# Designing a minibinder for a Gilliamella DNA alkylation repair protein

A tryptophan on a helix marks this binding site, beside a broad hydrophobic surface bordered by arginines. The target is a DNA alkylation repair protein from Gilliamella, and the binder is a 77-residue protein that meets it with three strands and several loops.

Target sequence: MREKIRKELEIIAEENYRIFAAKLIPNIDNFLGVRLPKLRKIAKKIVQLDYEYYLAMDNHLYFEEVMLQGMIIGEIKLPWTERSRYVKQFISKIDNWSVC

Starting binder: DFESELEVPENIEEALIAVKLLGEKDGVVTLFVFVLLKDKNGEVPDAMQFARVKKEELPEFIKKLEEMYGGEAQLPH

Co-folded model of the target and the binder:
Amino acid sequence: MREKIRKELEIIAEENYRIFAAKLIPNIDNFLGVRLPKLRKIAKKIVQLDYEYYLAMDNHLYFEEVMLQGMIIGEIKLPWTERSRYVKQFISKIDNWSVC
Amino acid sequence: DFESELEVPENIEEALIAVKLLGEKDGVVTLFVFVLLKDKNGEVPDAMQFARVKKEELPEFIKKLEEMYGGEAQLPH
Repeated sequence: MREKIRKELEIIAEENYRIFAAKLIPNIDNFLGVRLPKLRKIAKKIVQLDYEYYLAMDNHLYFEEVMLQGMIIGEIKLPWTERSRYVKQFISKIDNWSVC
Repeated sequence: DFESELEVPENIEEALIAVKLLGEKDGVVTLFVFVLLKDKNGEVPDAMQFARVKKEELPEFIKKLEEMYGGEAQLPH
């Protein structure tokens, strides 16, 4: 599942958007250039397929894969208390990935 | 320009706000903002945006986010 999602991200990425982001964010190596509306569509597909599997993964290559996790958390139909647990895990992933 | 998905729903009960500093160039900071909202209807919408803010205006920008959503921002170091 993840490799199919990663391949789709690579296909829909826009080089001009990646170059734009690279000019504004020094040392951004992990940004593909996928626009948020396209990420949201993929997140909705993952919610319908197997969001627990996708959220459990720890080895991200791209920033868009981390953004997908946040979008999935917002799209799932779970009570706030259960979602807040996923959000805490997600924030930890952002901190680990972004700590420079 | 970066895209934004943000819209402020009415009836927000609680918010989790995560802000990550992505970089700084020419006195302008680029941020990633993620907000997860709990509204009074039990729905939990989320919002994401990139933001570009002058470095000196960053504290005010964070304060406005906290006021807008009624939450406390989580800022990684």

All structures and binding effects described here are computed, and none is measured. Each round mutates the parent, meaning the best binder so far.

## The N-terminal loop and the strands

Round 1. What does F2Y/E3Y do? Binder F2 nestles among target Y17, F20, A21 and L24. Binder E3 forms a salt bridge with target R35, hydrogen-bonds to the L36 backbone and touches P37.

Prediction: The variant ranks lower and is dropped. The model cannot place it reliably. Losing the negative charge or adding a hydroxyl to a hydrophobic pocket could each be responsible.

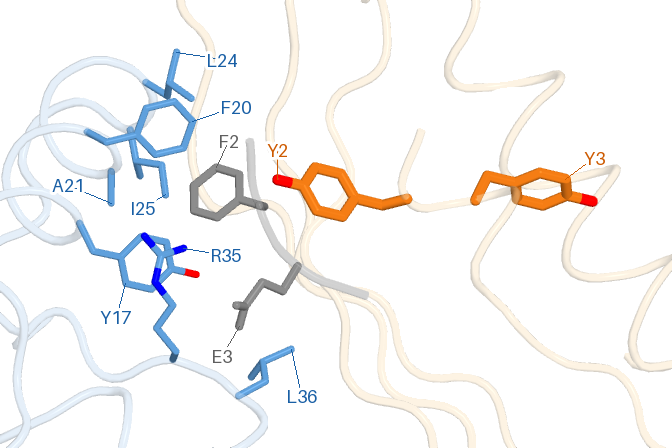
F2Y/E3Y is overlaid on the parent's pose near target Y17, F20, R35 and L36, with old side chains gray, new ones orange and target residues blue. The close-ups each come from a single predicted structure, whose polar contacts are dashed; a bond that most other predictions lack is treated as absent in the text.

Round 2. How does L22V/P76K fare? Binder L22 rests on target I25 and F63, while binder P76 grazes target D95.

Prediction: Computed binding is about the same, so the parent stays. V22 keeps both partners, and K76 forms a salt bridge with target D95. Losses elsewhere, including binder F32's contact with target F63, may offset that gain.

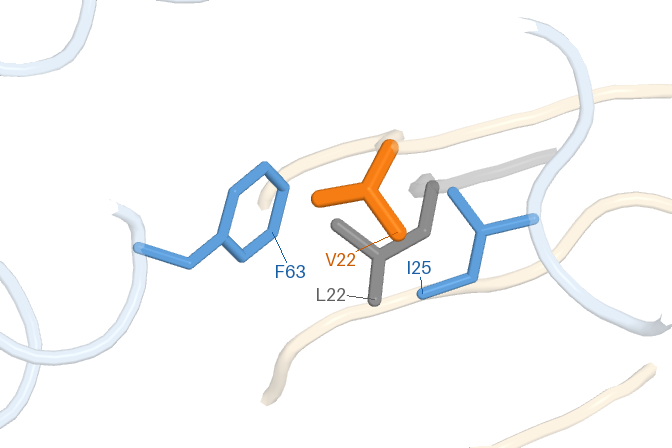
L22V is shown beside target I25 and F63.

Round 3. What follows from L16R/G23E? Binder L16 lies against target W80, S84 and V87, and binder G23 just reaches target I25.

Prediction: The pair is expected to reduce affinity and is set aside. No dependable pose emerges. Arginine's charge may suit this largely nonpolar patch poorly, though G23E could also contribute.

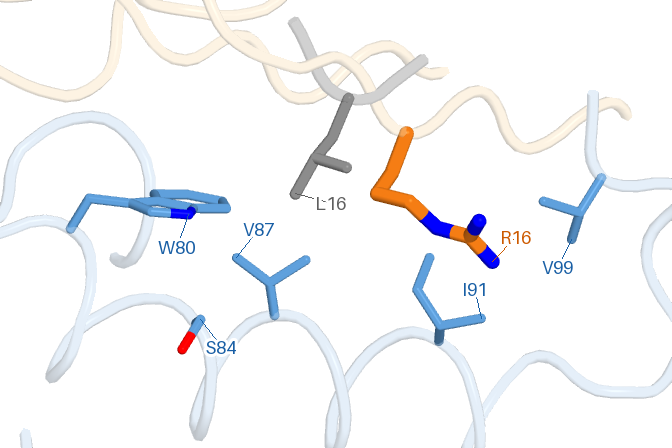
L16R appears with target W80, S84, V87 and I91.

Round 4. What about E5D/K38R/M48N? Binder E5 touches target L36 and pairs with R40, binder K38 leans on target W80, and binder M48 covers target M67, G70 and M71.

Prediction: Computed binding goes down, and the parent is retained. The bound position is uncertain. M48N is a plausible cause, since it puts a short polar group against methionines, but it is not tested alone.

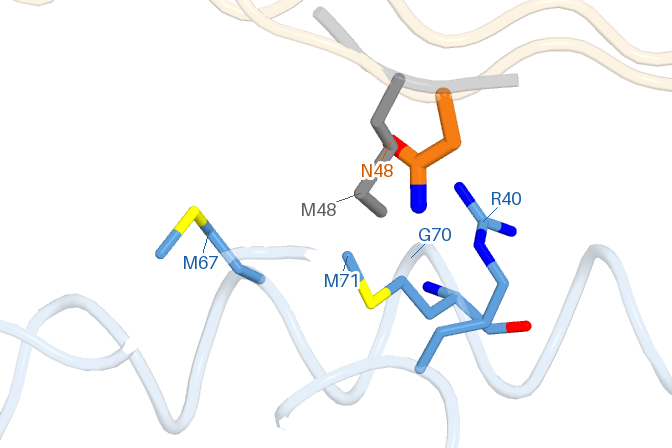
M48N is drawn with target R40, M67, G70 and M71.

Round 5. What happens when A18G/T30A trims two small side chains? Binder A18 contacts target I91, and binder T30 contacts target I25.

Prediction: By the model, this variant is less likely to bind, and it is discarded. It has no reliable pose. Trimming may leave gaps against the isoleucines, and glycine may also loosen the strand.

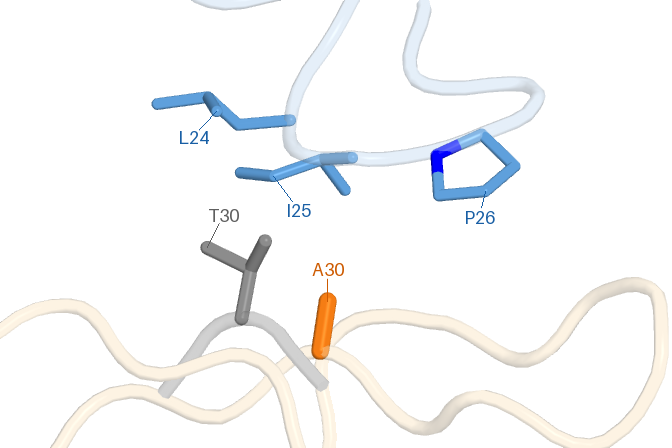
T30A is shown near target L24, I25 and P26.

Round 6. How does K38R behave alone? The binder's lysine lies against target W80.

Prediction: The ranking is essentially unchanged, and the parent keeps K38. Arginine touches the same ring, probably because both side chains offer a long nonpolar stem. K38R alone is therefore unlikely to explain round 4.

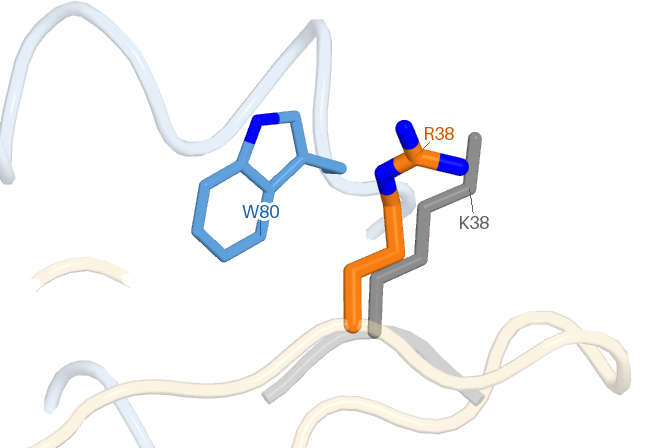
K38R sits beside target W80.

## The aromatic pocket and its neighboring arginine

Round 7. What does F2Y do by itself? It adds a hydroxyl to the binder ring held by target Y17, F20, A21 and L24.

Prediction: F2Y is predicted to diminish binding, so F2 stays. The model no longer settles on a pose, suggesting that the pocket lacks room or a hydrogen-bond partner for the hydroxyl.

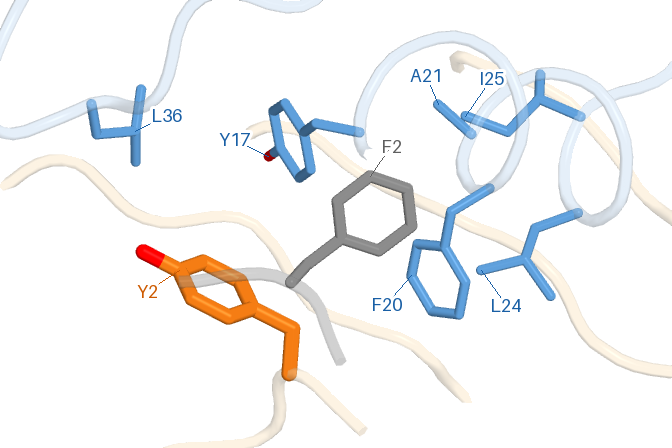
F2Y appears among target Y17, F20, A21 and L24.

Round 8. What is the effect of E3D? It shortens the binder acid that contacts target R35, L36 and P37.

Prediction: E3D ranks higher and becomes the parent. D3 keeps the salt bridge to target R35 and the hydrogen bond to the L36 backbone, while leaving P37. Binder D1 gains a backbone hydrogen bond to target R35, so the shorter acid may draw the loop closer.

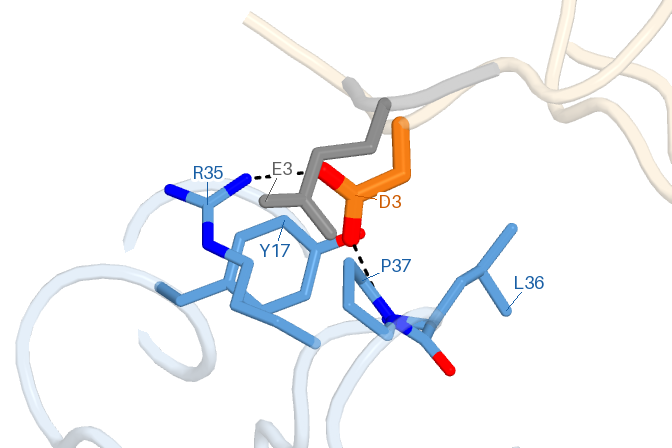
E3D is shown with target Y17, R35, L36 and P37.

Round 9. How does F2T fare? A small polar side chain replaces the binder ring that meets target Y17, F20, A21 and L24.

Prediction: Computed binding goes down sharply, and the mutation is rejected. No trustworthy pose remains. Threonine probably leaves much of the hydrophobic pocket empty.

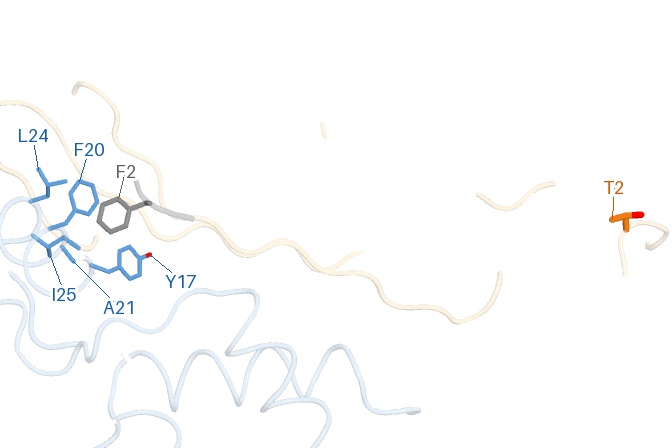
F2T is overlaid on the parent's pose beside target Y17, F20, A21 and L24.

Round 10. What comes of F2L/R52F? Binder F2 fills that same pocket, and binder R52 also touches target L24.

Prediction: The pair ranks lower, leaving the parent in place. F52 still meets target L24, but L2 finds no lasting contact, and binder D1 loses its bond to target R35. Hydrophobicity alone seems insufficient at position 2, although R52F may share the blame.

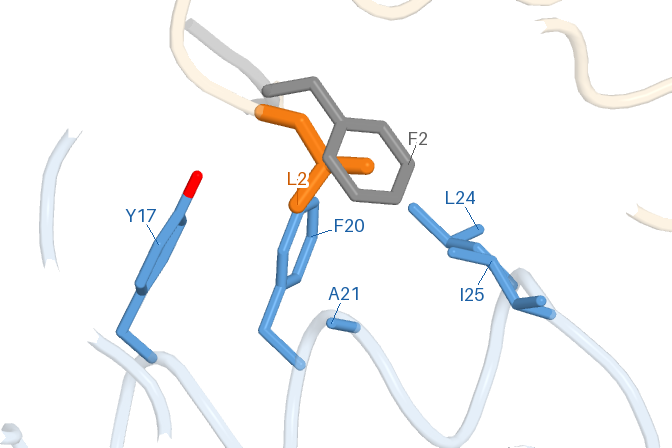
F2L is drawn with target Y17, F20, A21 and L24.

## The helical face and the flanking loops

Round 11. What does P76L change? In the current parent, binder P76 rests against target D95.

Prediction: P76L is expected to enhance affinity and is carried forward. Leucine reaches target I94 as well as D95, plausibly extending the hydrophobic interface. Elsewhere, binder K20 gains a hydrogen bond to the target's W97 backbone.

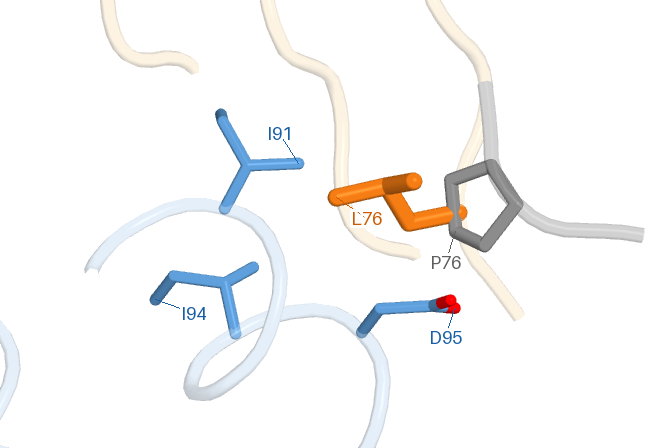
P76L appears beside target I91, I94 and D95.

Round 12. How does L16F/L21P/D46Q compare? Binder L16 now only brushes target W80, V87 and I91, and binder L21 has no regular partner. Binder D46 touches target G74 and forms a salt bridge with R40, but lies near the negative E75.

Prediction: Computed binding goes up, and all three mutations join the parent. F16 spreads across target W80, S84, V87 and K88. Q46 still touches target G74 and hydrogen-bonds to R40 and the G70 backbone, while P21 makes no steady contact. Fuller packing and relief of charge repulsion may both help, though neither is isolated.

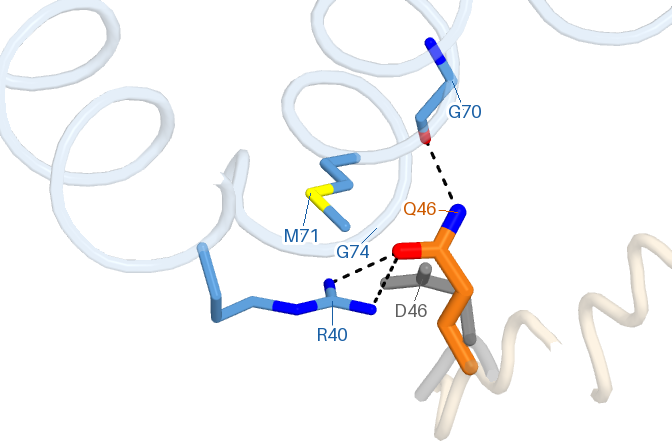
D46Q is shown with target R40, G70, M71 and G74.

Round 13. What results from D1N/A47G? Binder D1 makes a backbone hydrogen bond to target R35, while binder A47 has no consistent target contact.

Prediction: The pair is predicted to boost binding and is kept. N1 preserves the bond, G47 skims target R40, and binder L22 reaches target V99, while binder K20 stops packing against target W97. These small shifts do not clearly explain the gain.

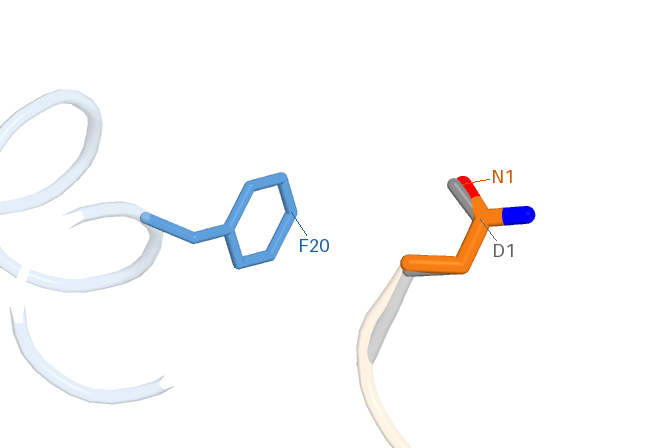
D1N is drawn with target F20.

Round 14. What does E5L/F34A/R52N do? Binder E5 meets target L36 and R40, binder F34 presses on target G70 and F90, and binder R52 touches target L24.

Prediction: The variant ranks far lower and is dropped. The binder shifts, and its F2 leaves target Y17 and F20. L5 holds no stable contact, A34 only grazes target V87 and I91, and N52 hydrogen-bonds to the target's L24 backbone. Removing both a salt bridge and a central ring probably undermines the fit.

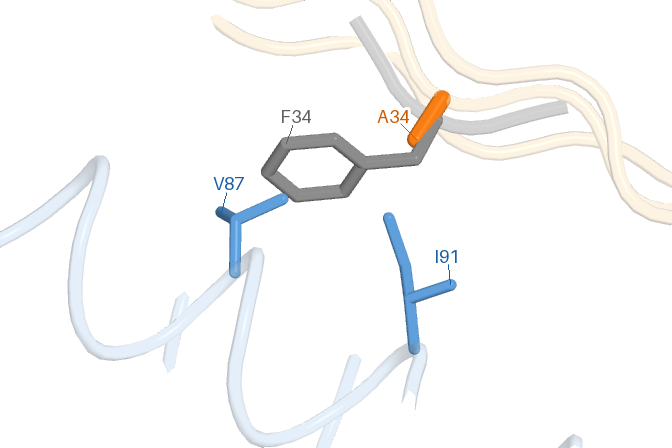
F34A is shown near target V87 and I91, with the parent overlaid on the variant's pose.

Round 15. What about F16W/K38I/Q46R? Binder F16 spans target W80, S84, V87, K88 and I91, and binder K38 touches target W80. Binder Q46 hydrogen-bonds to target R40 and rests on G74.

Prediction: This set is expected to reduce affinity greatly, so the parent stands. W16 loses target S84, and although I38 still touches target W80, binder E14 no longer does. R46 pairs with target E75 but brings positive charge close to R40. Repulsion and an oversized ring are both possible causes.

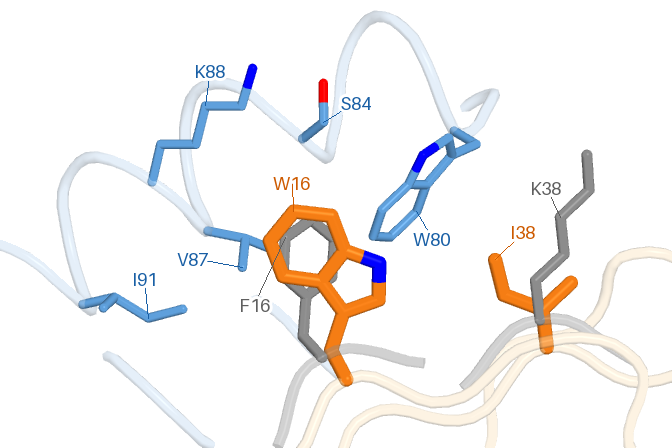
F16W and K38I appear with target W80, S84, V87, K88 and I91.

Round 16. How does E5D/E72P fare? Binder E5 touches target L36 and forms a salt bridge with R40, whereas binder E72 has no persistent target contact.

Prediction: The model rates this variant more likely to bind, and it becomes the parent. D5 keeps both interactions, and P72 adds none, so the contacts leave the gain unexplained. A shorter acid or a stiffer loop might lower the cost of holding the bound shape.

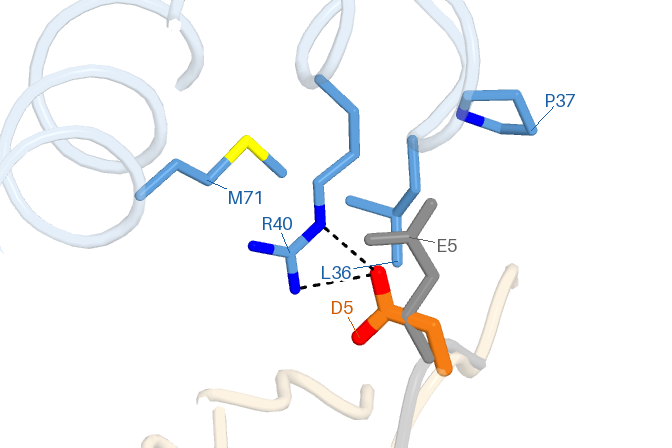
E5D is shown beside target L36, P37, R40 and M71.

## The whole interface

The best design carries D1N/E3D/E5D/L16F/L21P/D46Q/A47G/E72P/P76L. It ranks far higher than the start, and its interface is predicted with confidence.

Final binder: NFDSDLEVPENIEEAFIAVKPLGEKDGVVTLFVFVLLKDKNGEVPQGMQFARVKKEELPEFIKKLEEMYGGPAQLLH

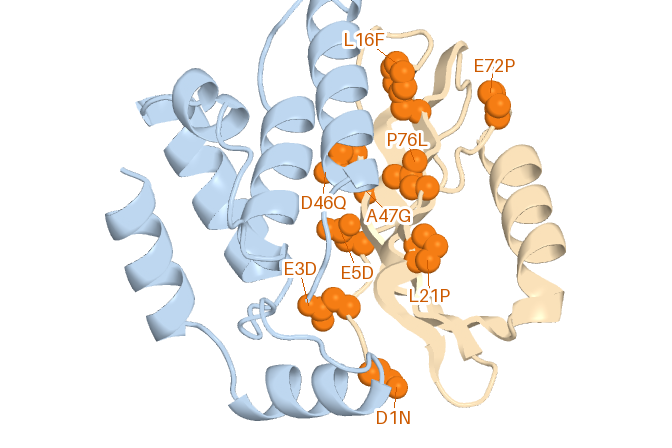
The final complex shows the target in pale blue and the binder in pale orange, with side chains that differ from the start as orange spheres.

In the binder's N-terminal loop, the predictions favor phenylalanine at position 2, in the pocket formed by target Y17, F20, A21 and L24. They also favor short acids at positions 3 and 5, facing target R35 and R40, with direct evidence for D3 and support for D5 only in combination.

Across the strands, the favored binder keeps a hydrophobic face of F32, F34, M48 and F50 over target F63, M67, G70, M71 and F90, although F32 and F50 are never varied. Binder L76 extends the packing to target I94. Binder F16 along the target's W80 helix and a neutral Q46 between target R40 and E75 are favored as part of one combined change.

The predictions argue against tyrosine or threonine at binder position 2, and probably leucine too. Less certainly, because these mutations come in groups, they discourage arginine or tryptophan at 16, positive charge at 46, loss of the acid at 5, and smaller side chains at 18, 30, 34 and 48.